The binder covered a surface of a Bacillota hydrolase where a helix bearing exposed isoleucines and charged side chains lay beside several strands and their connecting loops.

Target sequence: MSETVTLVASDLDGTLLNSQKKVTPETREALKQLKNHGILFGIASGRPVESGIILVKDWGLEDDISFLIGMNGGVIYDMRTKEKEQYHLMDGETILEIMEHYKDMDVIFQVMVGNDRYVNKSTEETRAHAKLFCENEILTDLETFLKGRKVNKLILFIDPSYMDQVKARAATFSSDRFTSYATADNLYEYTDPMINKGFGIQKICEHYGIDPVHVVAFGDAPNDKEMLEDVGYGVAMKNATEDVKAVADVVSSYTNDEDALAHFVTDEILKNNPDRLEKDANVKVG

Starting minibinder, 66 residues: MYIEGWTDEEQELFDKYEDYSIDYNYLKLQVDDNPEMTDEEREEALDEMDEIKELQAEILRELGLA

Predicted complex (target, then binder):
């Protein structure tokens, strides 16, 4: 790492959070030290930024977390100024076309507007899922709702055993207007092709006037790859998937249960070279 | 922009709706998951949550969404 670090971004689940879904005391101290050195810290996740605001408040970290990147890079939010920006929203017409393609399959359609999860069918499972993410579930006639609207993404909520069938159906239906992928065992999502966490990093950097070369990012899952590739220094968690490790500049010796982020902040960002980090050219591609 | 054709005033009103949603769901998280809340604090939070929902309903009606 050859550039001074001015911003740090972290994925949420499997990265910032341990397996018990907690920000550990060690991680809290690391975030405080980043702030004390004038280094911005934020979270990049698939969640709406509104859900992130609630969690940050519940953790008592409003003063230590500077920004949120939500909806897999489609929304940015400044915690201090409360400025929110959205990018590349999908037309409701496009979403209705996707829904039509799946009309004969056992899937539940969901769209997010802020902290609200609009669903075409409400079950105990969908309600439990919304509660887990601190979201409001609203049963809605999506065909009427989506007319004249633009939203970040479409979610197919499914039984995990049905995922292979959904993937097979998705393979028969492609367009330049969208991309799609599984985001969990029970979730298959459609979004604008430009949206990923790397895009979100670009936009948050523009917001702060920071060149991405000064950014360190942490991630563990396939939707973190662009973010790790697009920053000055990408860090894969030890618990990351192999494809994520392959694009990172370094792989941590620690998992999310071993305070990997806190170790890297202390040992690499602040302690060994607090005003400057030199990028290891031997682990970079390009 | 969530809805094509909204004025700045309509967008501001919806932004206020979203702020209420954050406040509501923060209170809901505390009511559901905070074992240190007293019965009195819980009742106050539930009353505030009801008030927030009334205010949100007024916003949705003004926007033609409810």
């Amino acid at each position: 790492m050859s550039e001074t670090v001015t911003l740090v971004a972290s994925d949420l689940d499997g990265t910032l959070l341990n397996s018990q879904k907690k920000v550990t005391p060690e991680t809290r101290e690391a975030l405080k030290q980043l702030k004390n050195h004038g280094i911005l810290f934020g979270i990049a996740s698939g969640r709406p930024v509104e859900s992130g605001i609630i969690l940050v408040k519940d953790w008592g970290l409003e003063d230590d977390i500077s920004f949120l990147i939500g909806m897999n890079g489609g929304v940015i939010y400044d915690m201090r100024t409360k400025e929110k920006e959205q990018y590349h929203l999908m037309d409701g017409e496009t979403i209705l076309e996707i829904m039509e393609h799946y009309k004969d399959m056992d899937v539940i359609f969901q769209v997010m507007v802020g902290n609200d999860r609009y669903v075409n069918k409400s079950t105990e499972e969908t309600r439990a899922h919304a509660k887990l993410f601190c979201e409001n579930e609203i049963l809605t006639d999506l065909e009427t709702f989506l007319k004249g609207r633009k939203v970040n993404k479409l979610i197919l909520f499914i039984d995990p055993s049905y995922m292979d069938q959904v993937k097979a159906r998705a393979a028969t239906f492609s367009s330049d207007r969208f991309t799609s992928y599984a985001t969990a065992d029970n979730l298959y999502e459609y979004t604008d092709p430009m949206i990923n966490k790397g895009f979100g990093i670009q936009k948050i950097c523009e917001h702060y006037g920071i060149d991405p070369v000064h950014v360190v990012a942490f991630g563990d899952a396939p939707n973190d790859k662009e973010m790790l590739e697009d920053v000055g220094y990408g860090v894969a968690m030890k618990n990351a998937t192999e494809d994520v490790k392959a694009v990172a500049d370094v792989v941590s010796s620690y998992t999310n249960d071993e305070d990997a982020l806190a170790h890297f902040v202390t040992d690499e960002i602040l302690k060994n070279n607090p005003d400057r980090l030199e990028k290891d050219a031997n682990v970079k591609v390009g | 922009m969530y809805i094509e054709g909204w004025t700045d005033e309509e967008q501001e009103l919806f932004d206020k709706y979203e702020d209420y949603s954050i406040d509501y769901n923060y209170l809901k998280l505390q009511v559901d998951d905070n074992p240190e809340m007293t019965d009195e604090e819980r009742e106050e939070a539930l009353d505030e949550m009801d008030e927030i929902k009334e205010l949100q309903a007024e916003i949705l009606r003004e926007l033609g969404l409810a």

Every structure and binding outcome described here came from computation rather than experiment.

Initially, the binder's first helix laid Ile22, Tyr26 and Gln30 against the target helix spanning Glu50 to Asp58, while its N-terminal loop followed target Gly148 to Lys150. Each variant was compared with its parent, the best design at that point.

Ile3Tyr, Glu18Leu and Tyr26Glu together were predicted to be severely damaging. No reliable bound arrangement emerged. In the parent, Glu18 formed a salt bridge with target Lys84, and Tyr26 lay against target Ile54, Lys57 and Asp58. Removing that bridge and putting an acid near the aspartate were both plausible causes.

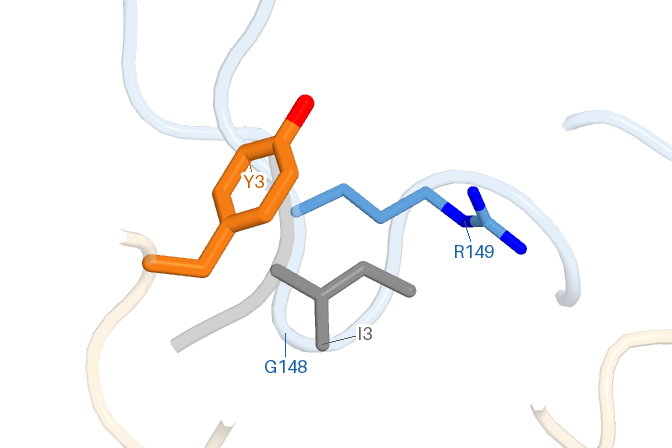
Ile3Tyr is overlaid on the parent's pose beside target Gly148 and Arg149, with the old side chain gray, the new one orange and target residues blue. Each close-up shows one of several predicted models, with close polar atoms joined by dashes; only those that persist from model to model count as bonds in the text.

Combining Tyr17Lys, Glu18Lys, Gln30Arg and Lys53Arg was also predicted to be highly damaging, leaving the binder's placement uncertain. Tyr17 and Gln30 had hydrogen-bonded to target Asp116 and Asp58, respectively, and a lysine at position 18 may have repelled target Lys84.

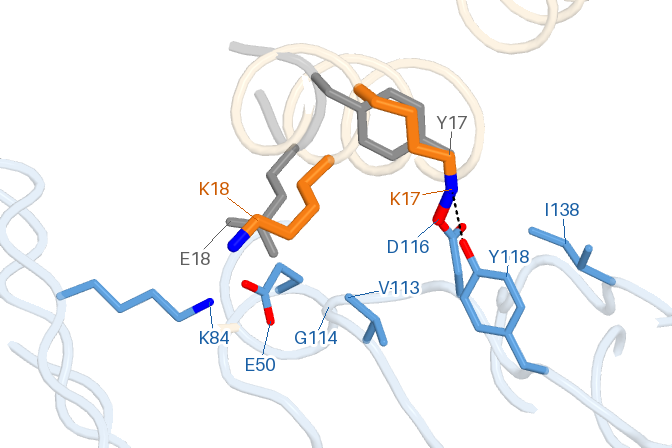
Glu18Lys and Tyr17Lys appear with target Glu50, Lys84 and Asp116.

Ile3Asn, Asp33Glu and Asp47Ala were predicted to be tolerated, with no real change, so the parent stayed. Asn3 only grazed target Arg149, where isoleucine had packed, and binder Tyr2 lost its backbone hydrogen bond to target Lys150. These losses apparently cost little here. The other two positions made no lasting contact.

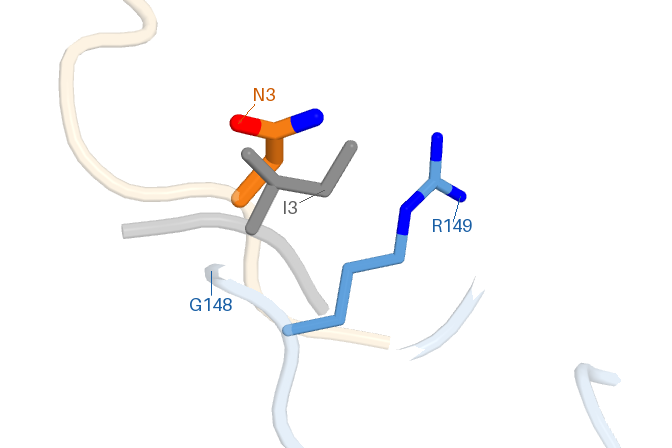
Ile3Asn is shown beside target Gly148 and Arg149.

The prediction for Ile3Val, Phe14Leu and Tyr26Ala was that they were severely damaging. The binder found no dependable position. All three replacements shrank side chains that had rested on the target, including Phe14 on target Val113, suggesting a loss of buried surface.

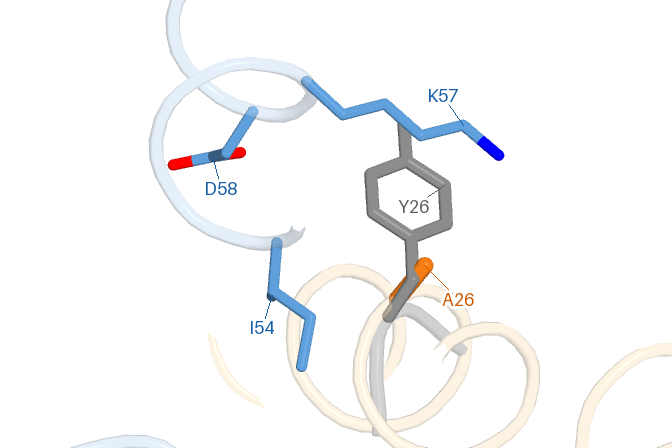
Tyr26Ala is overlaid on the parent's pose with target Ile54, Lys57 and Asp58.

A variant carrying Ile3Asn, Gly5Asp and Glu18Ile was predicted to be damaging. Ile18 packed against target Glu50, Val113 and Gly114, relieving a close approach of like charges but giving up the bridge to target Lys84. Binder Tyr26 also slipped off target Ile54. A new salt bridge from binder Glu4 to target Lys150 evidently did not compensate.

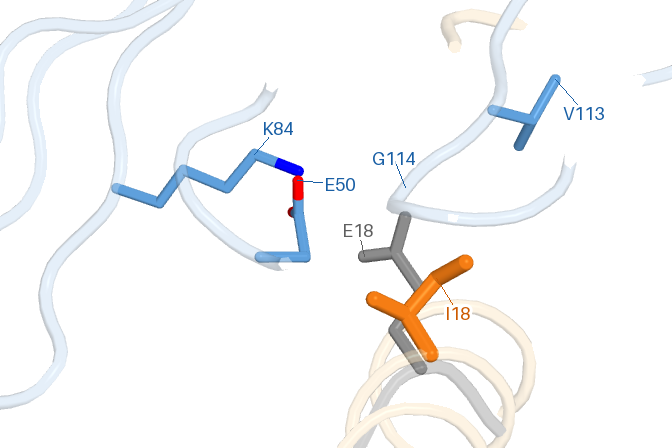
Glu18Ile appears among target Glu50, Lys84, Val113 and Gly114.

Asn25Lys, Tyr26Gln, Asp32Arg and Leu65Tyr were predicted to be very damaging, and the complex could not be modelled reliably. Binder Asn25 had hydrogen-bonded to target Asn115 and Asn136. A long lysine may have fitted poorly there, although the ring at position 26 disappeared at the same time.

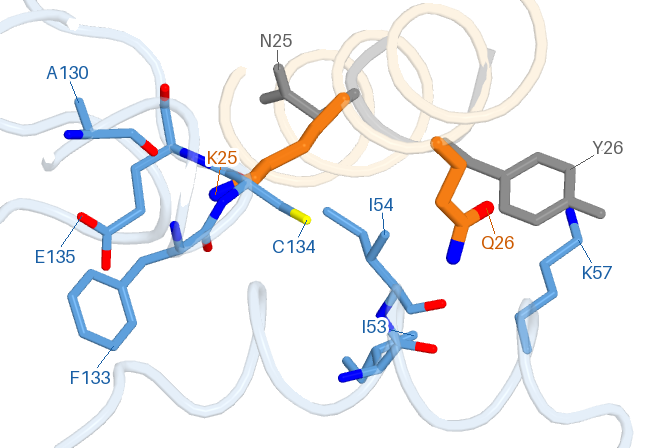
Asn25Lys and Tyr26Gln are overlaid on the parent's pose near target Ile54, Lys57 and Cys134.

Together, Phe14Trp, Glu18Trp, Ser21Phe and Asn25Ala were predicted to be severely damaging. No convincing placement remained. Three enlarged side chains on one helical face may have crowded the target around Val113 to Asp116, while alanine could not supply the side-chain hydrogen bonds of binder Asn25.

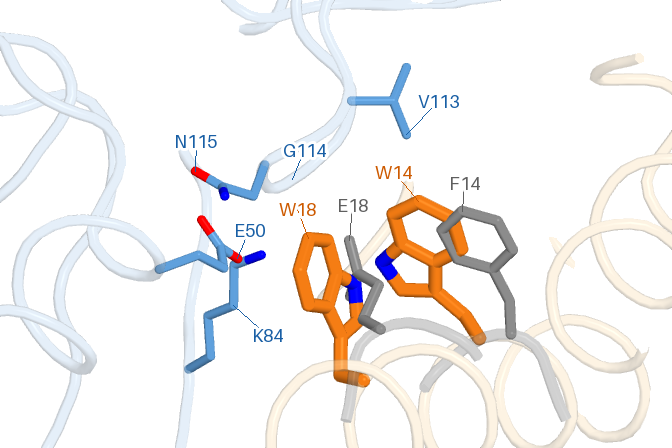
Glu18Trp and Phe14Trp are drawn with target Glu50, Lys84 and Val113.

Glu18Arg, Ile22Val, Tyr26Phe and Lys53Gly were likewise predicted to be highly damaging. Without a trustworthy complex, the cause stayed open. Arginine reversed the charge facing target Lys84, valine shortened a side chain that had met target Glu50 and Ile53, and glycine may have loosened the binder's second helix. Keeping a ring at position 26 was not enough.

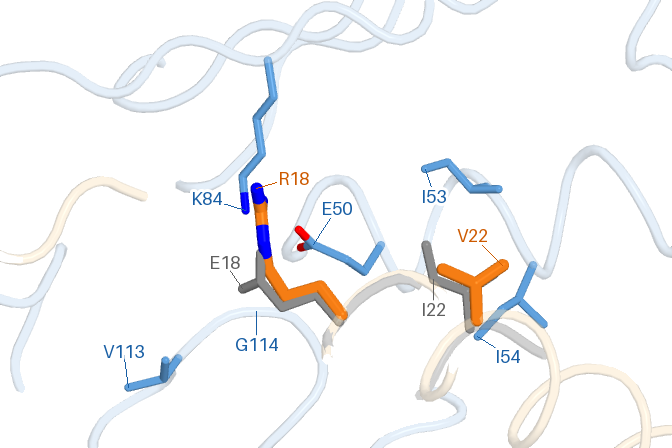
Glu18Arg and Ile22Val are overlaid on the parent's pose with target Glu50, Ile53 and Lys84.

Introducing Tyr2Gln, Tyr26Asp and Asp32Tyr was predicted to be severely damaging, with no clear binding geometry. A short acid at position 26 probably could not cover target Ile54 as tyrosine had, and it risked repelling target Asp58.

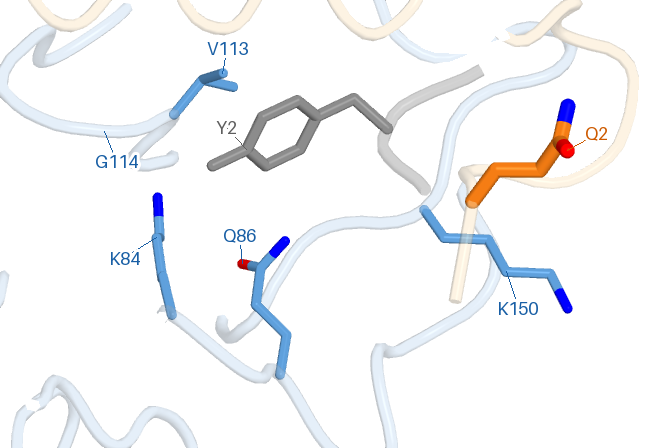
Tyr2Gln is overlaid on the parent's pose beside target Gln86, Val113 and Lys150.

Glu4Asp, Phe14Met and Lys53Arg were predicted to be damaging. Asp4 lost the backbone hydrogen bond to target Gly148, and Met14 did not hold the contact with target Val113, perhaps because a flexible chain replaced a broad ring. Binder position 53 still only brushed target Asn136.

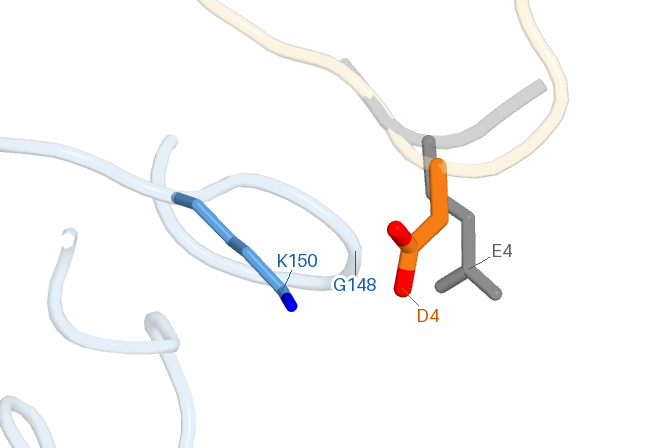
Glu4Asp is shown with target Gly148 and Lys150.

The set Glu4Pro, Glu12Arg, Asp33Glu and Pro35Glu was also predicted to be damaging. Only position 4 had touched the target steadily, and its backbone hydrogen bond to target Gly148 vanished. Proline lacks an amide hydrogen and restricts the backbone, either of which could explain that loss.

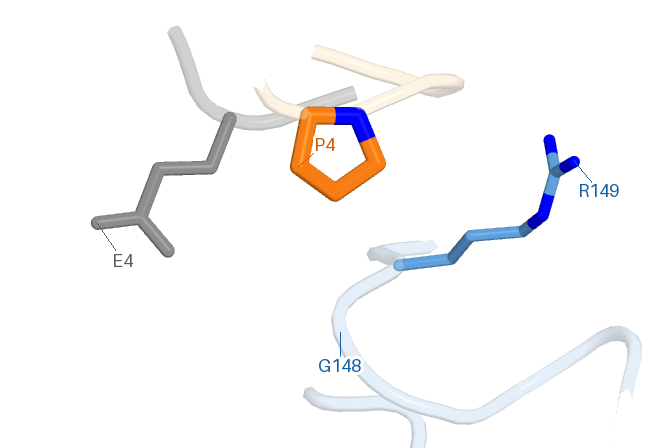
Glu4Pro appears beside target Gly148 and Arg149.

Leu60Arg, Leu65Gln and Ala66Pro were predicted to be advantageous, and this variant became the parent. Gln65 hydrogen-bonded to target Arg149, which leucine had scarcely reached, although binder Tyr26 lost its packing against target Asp58. Arg60 and Pro66 had no stable contacts in this model. The new bond may have helped, but no replacement was tested alone.

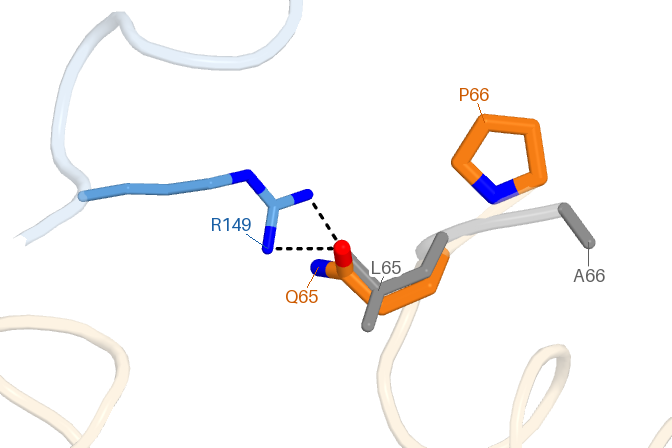
Leu65Gln and Ala66Pro are drawn with target Arg149.

On this new parent, Tyr2Gln, Ile3Leu and Asn25Ser were predicted to be damaging. Gln2 kept the backbone bond to target Lys150 and added packing against target Leu89, while Leu3 still met target Arg149. Ser25 exchanged contact with target Cys134 for hydrogen bonds to target Asn115 and Asn136. These contacts did not explain the decline.

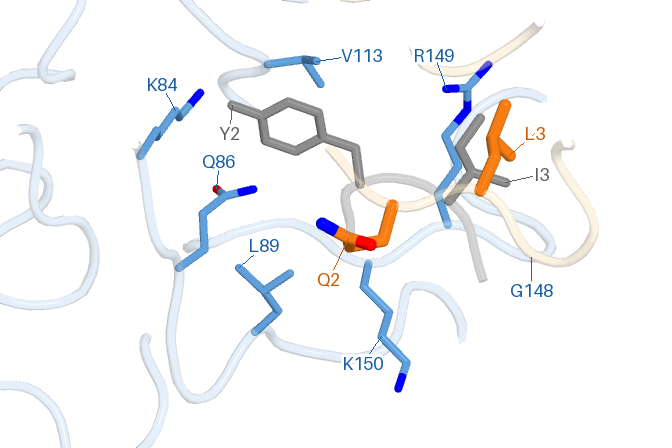
Tyr2Gln and Ile3Leu appear with target Leu89, Arg149 and Lys150.

Tyr2Leu, Glu4Asn and Tyr26Gln made a combination predicted to be severely damaging. The binder could not be placed with confidence. Losing the ring that covered target Ile54 and Lys57 fitted the earlier pattern, though the loop replacements may have contributed.

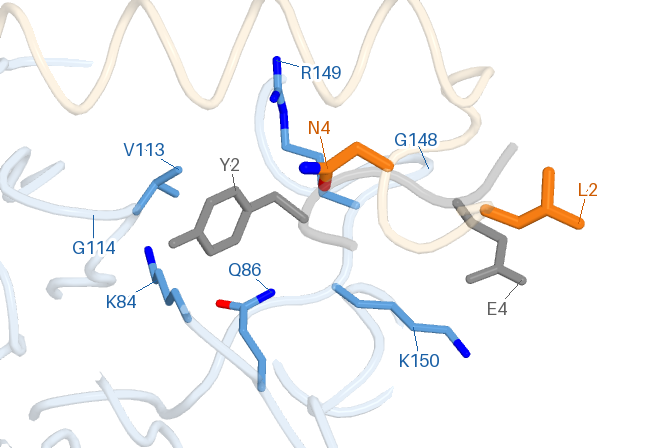
Tyr2Leu and Glu4Asn are overlaid on the parent's pose near target Gln86, Gly148 and Lys150.

Phe14Leu, Glu18His and Met37Phe were predicted to be damaging. Leu14 lost touch with target Val113. His18 packed there instead, but lacked glutamate's bridge to target Lys84 and its hydrogen bond to the backbone of target Gly114. New contacts from binder Met1 to target Gln86 and Val151 apparently fell short of making up the difference.

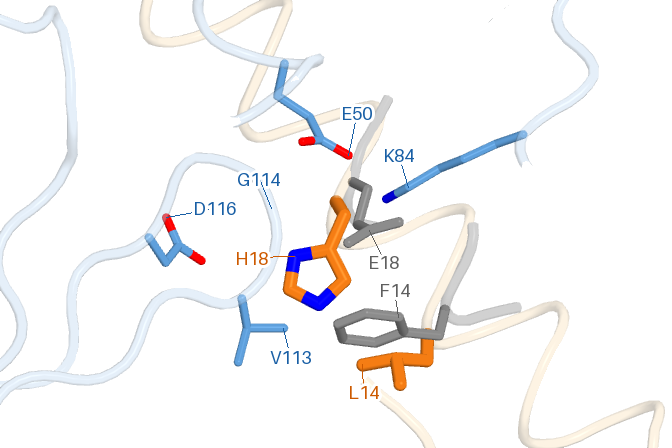
Glu18His and Phe14Leu are shown with target Lys84, Val113 and Gly114.

Combining Ile3His, Asp47Ala, Asp50Ala and Gln65Leu was predicted to be advantageous, and all four were carried forward. His3 preserved packing against target Arg149, while binder Tyr2 gained contacts with target Leu89 and Val151 and a hydrogen bond to the backbone of target Gly114. Restoring Leu65 removed the glutamine's hydrogen bond, so that bond was dispensable here. Neither alanine contacted the target steadily. Better seating of the N-terminal loop, or alanine's preference for helices, may have contributed.

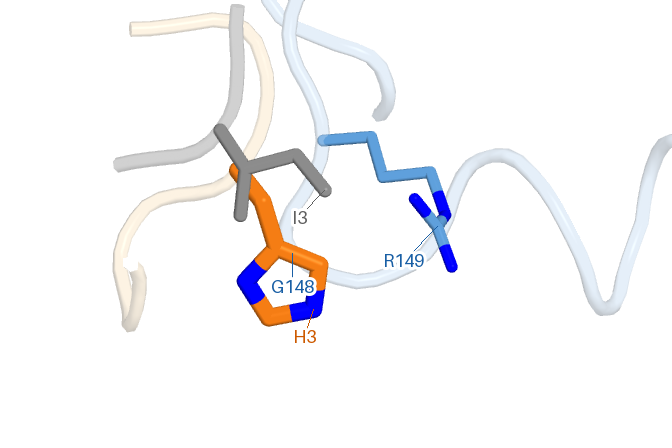
Ile3His is drawn beside target Gly148 and Arg149.

Tyr26Met, Asp32Lys and Gly64Ser were predicted to be damaging. Met26 still covered target Ile54 and Lys57 but no longer Asp58, and Lys32 forfeited the parent's salt bridge to target Lys131. Ser64 kept a backbone hydrogen bond to target Arg149, while binder Tyr2 lost contacts with target Leu89, Val151 and Asn152. Any of these losses could have mattered.

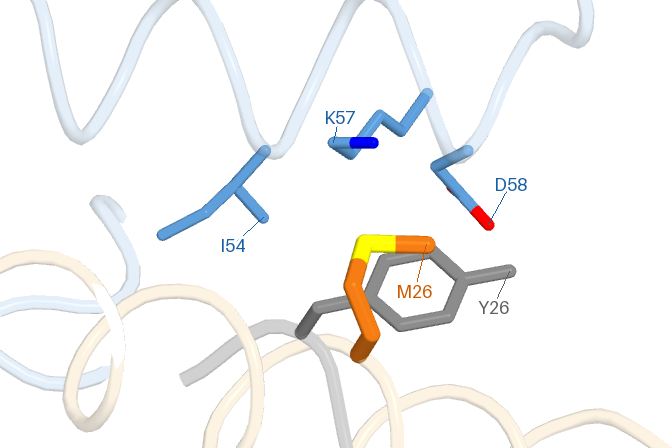
Tyr26Met appears with target Ile54, Lys57 and Asp58.

The best design overall carried Ile3His, Asp47Ala, Asp50Ala, Leu60Arg and Ala66Pro. Together these were predicted to be highly advantageous over the start, and the interface was modelled with confidence.

Final sequence: MYHEGWTDEEQELFDKYEDYSIDYNYLKLQVDDNPEMTDEEREEALAEMAEIKELQAEIRRELGLP

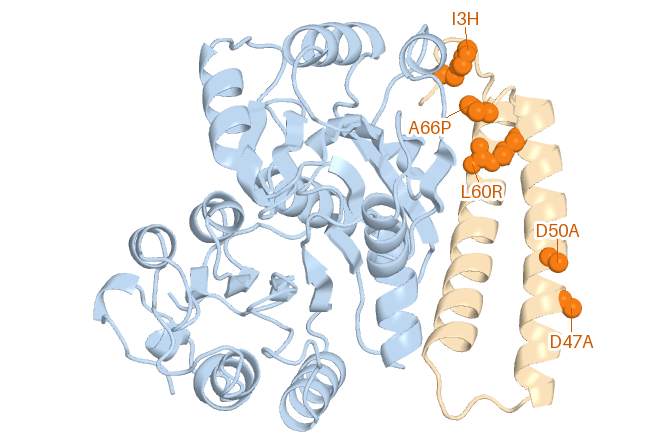
The whole final complex shows the target in pale blue and the binder in pale orange, with side chains that differ from the start as orange spheres.

The predictions favored keeping the contact face of the binder's first helix: aromatic Phe14 on target Val113, aliphatic Ile22 on target Ile53, and Tyr26 across target Ile54, Lys57 and Asp58. Around this packing, they favored acids at binder positions 18 and 32 for target Lys84 and Lys131, and hydrogen bonds from binder Tyr17, Asn25 and Gln30 to target Asp116, Asn136 and Asp58, respectively.

At the ends of the favored binder, Tyr2 nestled among target Gln86, Leu89 and Val151, while the loop's backbone bonded to target Gly148 and Lys150. Binder Arg60 paired with target Asp116, and Pro66 rested on target Tyr118, Thr140 and Phe145, although neither contact was steady when those residues were introduced.

The predictions argued against shrinking or crowding the first helix's packing residues, placing positive charges opposite the target's lysines, and replacing binder Tyr2 or Glu4. Every variant that replaced binder Phe14, Glu18 or Tyr26 was predicted to be damaging, even though Glu18 sat near the target's acidic Glu50. Because replacements always came in groups, these preferences remained inferences from recurring patterns.